An arginine at the end of a strand, offering both an exposed backbone and a positive charge, marked this site on the bacterial sulfur carrier protein ThiS. Beside it lay a hydrophobic patch edged with glutamates.

Target sequence: MSAFFERMRVRYGQQEYEFSERMRVRALLEKLNVLPETVVVVRNEEIVTEDDWLDVEDEVELIRVVSGGFVGV

Starting nanobody, numbered sequentially along the chain: QVQLQESGGGLVQAGGSLRLSCAGSGRNPSIYLDAWFRQAPGKEREFVSSIAVETGKTVYRDSVKGRFTIARDNAANAVYLQMNSLKPEDTAVYYCAALDFRKGLAYWGQGTQVTVSS

That arginine, Arg64, made backbone hydrogen bonds with Gly104 and Ala106 in the nanobody's CDR3. The binder's Phe37 and Leu99 covered the patch at target Val40, Ile47 and Ile63. Every structure and binding verdict here was computed rather than measured.

## Step 1: F101R, L105D

In silico, this variant's affinity improved greatly over the start, making it the incumbent. In CDR3, Phe101 had only grazed target Glu61, whereas Arg101 formed salt bridges with it and Glu45. Asp105 kept leucine's packing on target Val66 and paired with Arg64. Matching charges probably helped, though neither substitution was tested alone.

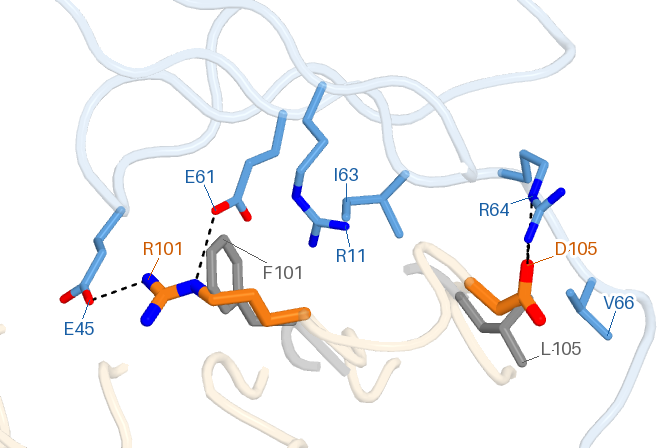
F101R and L105D (old side chains gray, new orange) near target Glu45, Glu61 and Arg64 (blue). These views use one predicted model apiece and draw its polar contacts as dashes; the description keeps to bonds found in a majority of the models.

## Step 2: Y32L, S50H

This variant was expected to bind far more weakly than the incumbent. Tyr32 in CDR1 had rested against target Val42, Glu45 and Glu61, but leucine found no stable contact. His50 in CDR2 gained packing on target Glu46 and Ile47, apparently too little to replace the lost ring.

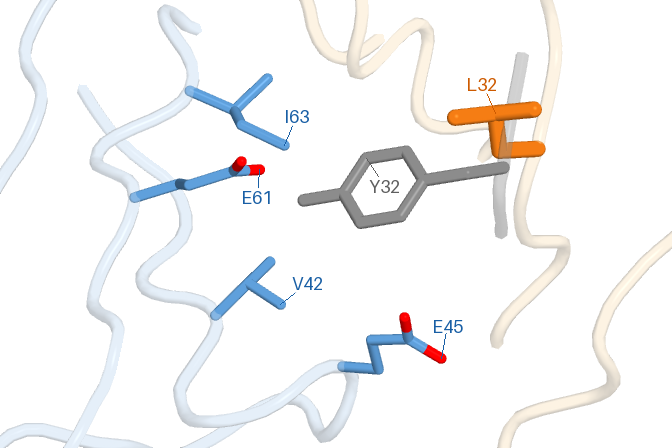
Y32L with target Val42, Glu45 and Glu61.

## Step 3: L99S, D105G

I read the prediction as a large loss for binding. These CDR3 substitutions removed the leucine covering target Ile47 and Ile63 and the charge facing Arg64. No reliable pose emerged, so blaming those losses remained an inference.

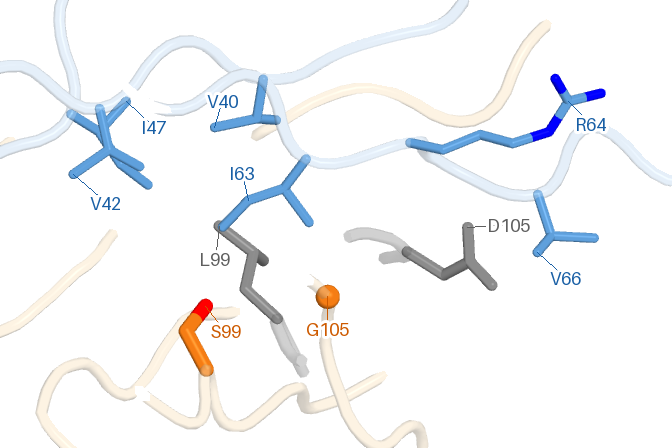
L99S and D105G with target Ile47, Ile63 and Arg64.

## Step 4: D100M, R102Y

Following these substitutions, the modelled complex showed impaired binding. Both CDR3 positions had been peripheral, and Met100 remained so, while Tyr102 lay against target Arg11 and made a backbone hydrogen bond with Glu61. The binder shifted, however, and its Tyr32 and Arg101 lost their polar bonds to that glutamate.

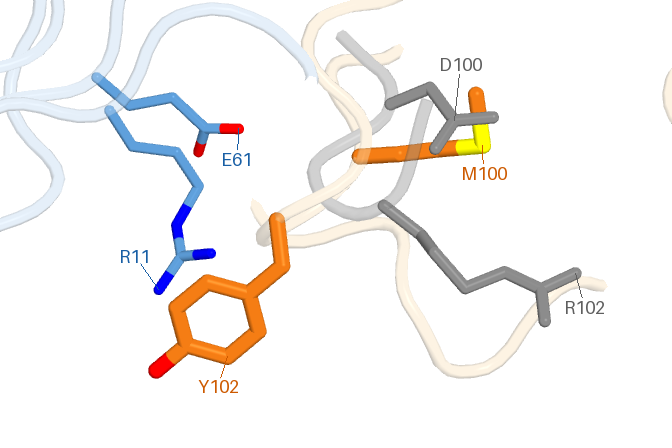
D100M and R102Y with target Arg11 and Glu61.

## Step 5: L33F, Y107F

This change sharply decreased the binder's predicted affinity. In CDR1, Phe33 extended leucine's contacts to target Glu46 and Ile47, while Phe107 in CDR3 lost tyrosine's hold on target Val66. Framework Phe37 and Trp108 also lost packing, suggesting that the larger residue 33 may have crowded the patch.

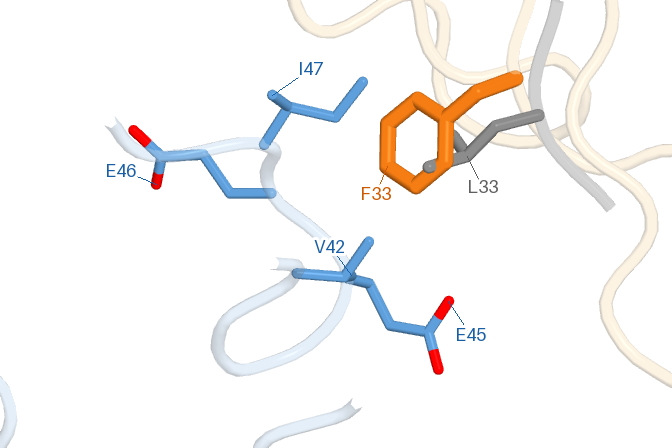
L33F with target Val42, Glu45, Glu46 and Ile47.

## Step 6: Y32V, Y107F

What followed was a severe impairment of predicted binding. Without a trustworthy pose, the new contacts were unknown. Valine was plausibly too short to reach across target Val42 and Glu61 as Tyr32 had, though Y107F may have contributed.

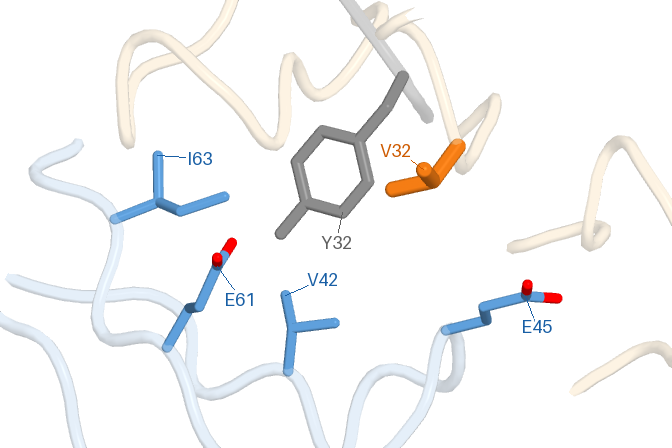
Y32V with target Val42, Glu45 and Glu61.

## Step 7: D100L, A106I

Computed affinity declined steeply relative to the incumbent. Ile106 pressed on target Val40 and Ile63 but gave up alanine's backbone bonds to Arg64 and Val66, and the pose moved. Leu100 found no lasting partner. A branched side chain at 106 may have pushed the backbones apart.

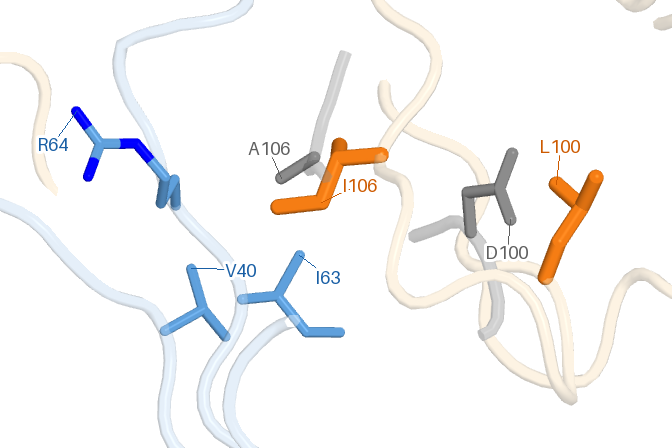
D100L and A106I with target Val40, Ile63 and Arg64.

## Step 8: K103D, A106V

Much weaker binding than the incumbent's was expected. Asp103 lost lysine's backbone hydrogen bond to target Arg64, and Val106 lost alanine's backbone pairing. The binder moved again, consistent with branching at 106 being poorly tolerated.

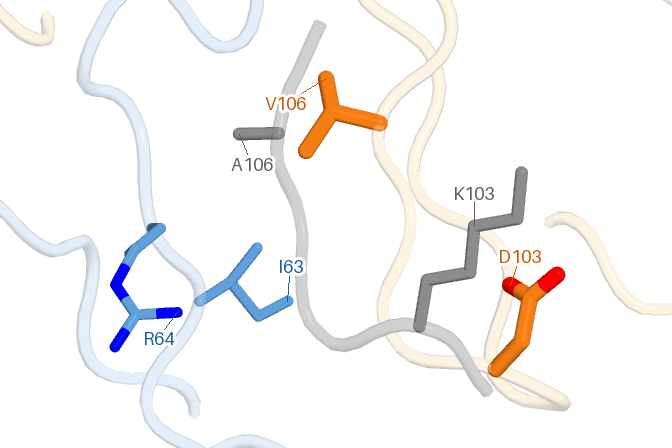
K103D and A106V with target Ile63 and Arg64.

## Step 9: Y32F, K103E

As I saw it, this pair was a predicted gain, and it became the incumbent. Phe32 gave up tyrosine's hydrogen bond to target Glu61 but packed against Val42, Glu61 and now Ile63, suggesting that the ring mattered more than the hydroxyl. Glu103 kept the backbone bond to target Arg64, whose charge may favor an acidic neighbor. Binder Ala106 lost its bond to target Val66.

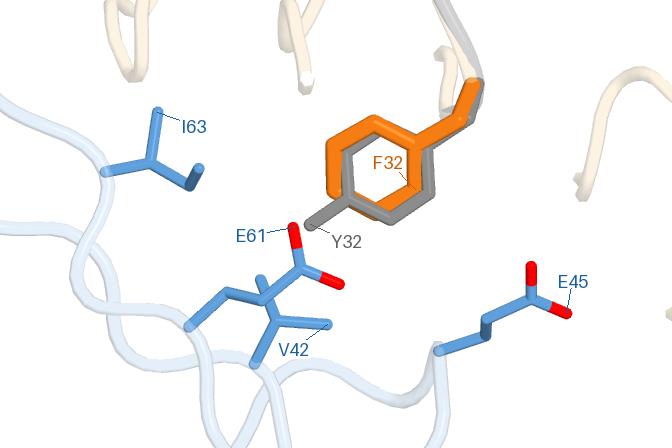
Y32F with target Val42, Glu61 and Ile63.

## Step 10: V59L, Y107D

After these substitutions, the modelled complex bound less well. Leu59 in CDR2 met target Glu46 as valine had, and position 107, by now out of steady contact, stayed so. The cost seemed indirect: binder Asp105 lost its salt bridge to target Arg64, and binder Trp108 left target Val40.

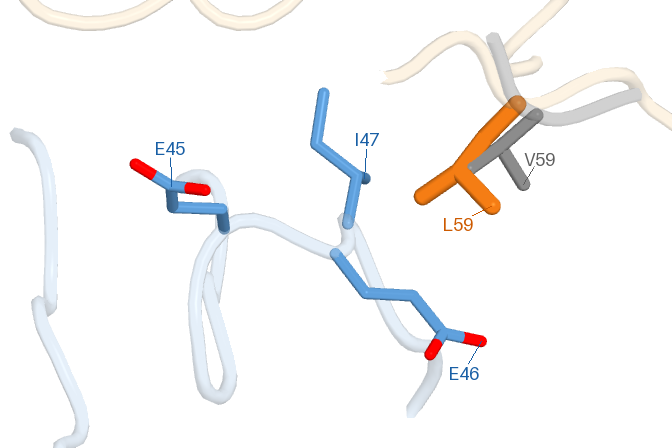
V59L with target Glu45, Glu46 and Ile47.

## Step 11: D105G, Y107F

This change greatly lowered the binder's computed affinity. Gly105 could not replace aspartate's salt bridge to target Arg64, and Phe107 merely brushed target Ser67. Binder Glu103 and Gly104 also lost their hydrogen bonds to the arginine, so Asp105 probably helped steady the loop.

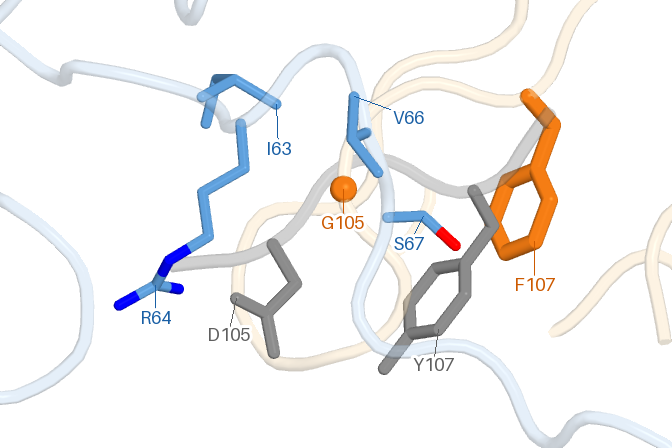
D105G and Y107F with target Arg64, Val66 and Ser67.

## Step 12: E103W, G104W

The predicted result was a large impairment. Trp104 retained glycine's backbone pairing and reached target Gly13, but Trp103 lost glutamate's bond to target Arg64. Framework Trp108 also came off target Val40, hinting that the added bulk fitted poorly.

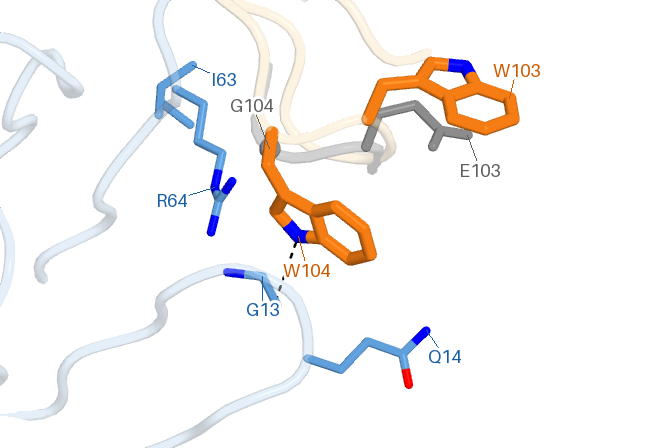
E103W and G104W with target Gly13 and Arg64.

## Step 13: G104F, A106M

In silico, affinity fell far below the incumbent's. Both positions kept their backbone bonds to target Arg64, while Phe104 added contact with target Gly13, and Met106 with target Val40 and Val65. Framework Phe37 and Trp108 both lost Val40, as though methionine had displaced them.

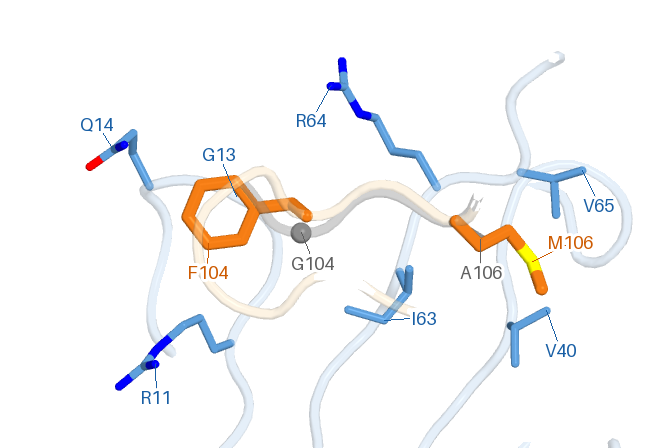
G104F and A106M with target Gly13, Val40, Arg64 and Val65.

## Step 14: F32V, A106W

This variant was predicted to bind much more weakly, and it could not be placed reliably. Removing the ring over target Val42 and Ile63, or forcing tryptophan in beside Arg64, could each have been responsible.

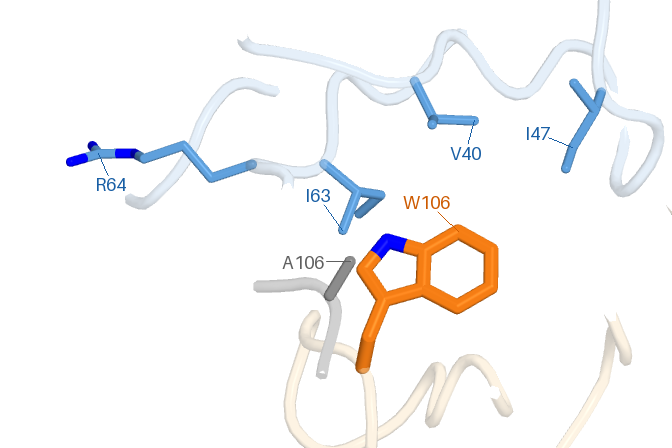
A106W with target Val40, Ile63 and Arg64.

## Step 15: V59L, D100F

I took the computed result as a heavy loss. Direct contacts did not explain it, since Leu59 still met target Glu46 and Phe100, like aspartate, only skimmed target Ile63. Binder Arg101 lost its salt bridge to target Glu61, as it had whenever Asp100 was replaced, so that aspartate may have shaped CDR3.

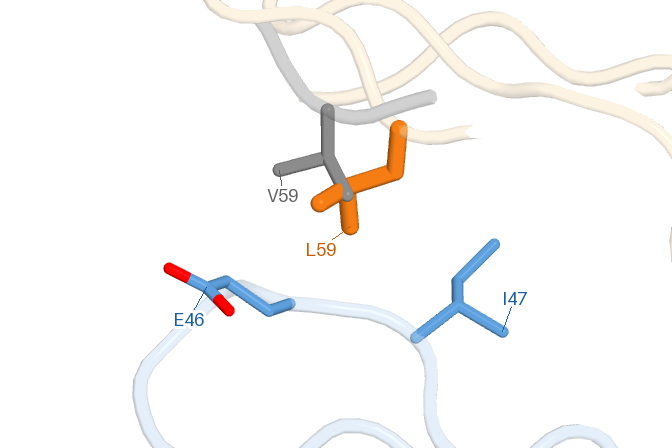
V59L with target Glu46 and Ile47.

## Step 16: R101E, G104W

Following this pair, modelled binding was badly impaired. Glu101 forfeited arginine's salt bridges and set a negative charge near target Glu45 and Glu61, which probably repelled it. Trp104 kept the backbone pairing and touched target Gly13 and Gln14, but its own effect could not be separated.

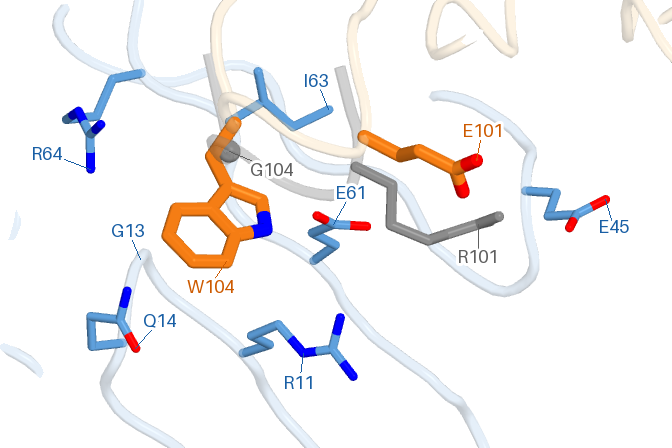
R101E and G104W with target Gly13, Gln14, Glu45 and Glu61.

## Step 17: S30G, R101K

This change increased predicted affinity and gave a new incumbent. Lys101 made a backbone hydrogen bond with target Arg11 in place of arginine's salt bridges, and binder Gly104 gained a further bond to target Arg64. Position 30 in CDR1 had no steady contact before or after, so any effect of glycine was presumably on loop shape. The salt bridges at 101 thus appeared dispensable, though positive charge may still have suited the acidic surroundings.

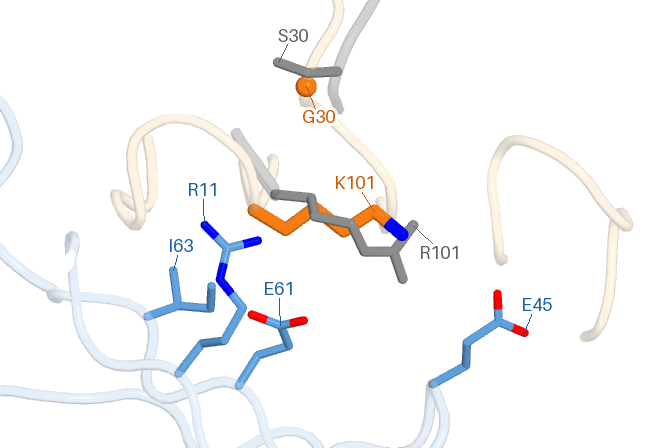
S30G and R101K with target Arg11, Glu45 and Glu61.

## Step 18: K57R, D105E

No net effect on predicted binding followed, and the incumbent stayed. Arg57 in CDR2 preserved the salt bridge to target Glu46, and Glu105 the one to target Arg64, while its packing moved from Ser67 to Val66. Charge seemed to matter more than exact length.

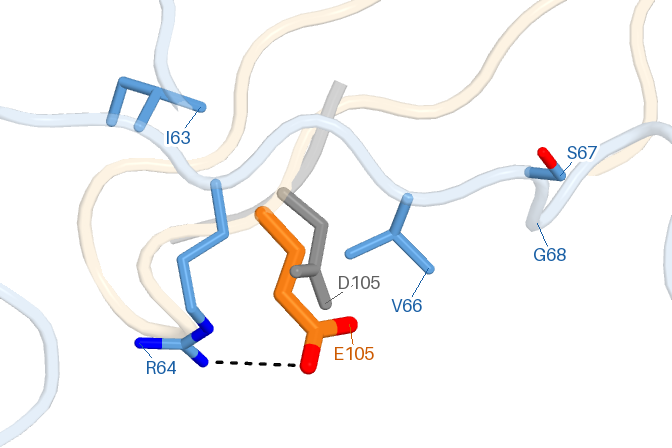
D105E with target Arg64, Val66 and Ser67.

## What the predictions favored

The best design came from step 17 and carried S30G, Y32F, F101K, K103E and L105D relative to the start. It had a confidently modelled interface and far better predicted binding.

Final sequence: QVQLQESGGGLVQAGGSLRLSCAGSGRNPGIFLDAWFRQAPGKEREFVSSIAVETGKTVYRDSVKGRFTIARDNAANAVYLQMNSLKPEDTAVYYCAALDKREGDAYWGQGTQVTVSS

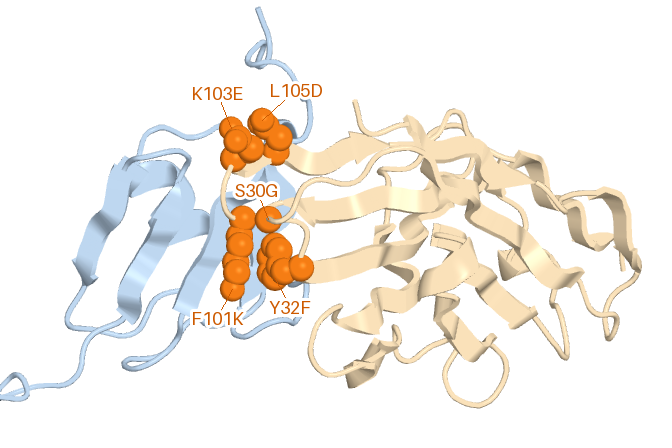
The final complex, with ThiS pale blue, the nanobody pale orange and substituted side chains as orange spheres.

The predictions favored a CDR3 that held target Arg64 through backbone hydrogen bonds from Glu103, Gly104 and Ala106, with an acidic side chain at 105. Over the target's Val40, Val42, Ile47 and Ile63, they favored an aromatic ring at binder position 32, leucines at 33 and 99, and the framework's Phe37, Phe47 and Trp108. Positive residues at binder positions 57 and 101 suited the acidic rim.

They disfavored small aliphatic residues at 32, larger ones at 104 or 106, hydrophobic replacements for Asp100, an acid at 101 and glycine at 105. Since substitutions came in pairs, each preference was an inference. Extra packing repeatedly failed to pay when backbone bonds or framework contacts were lost with it.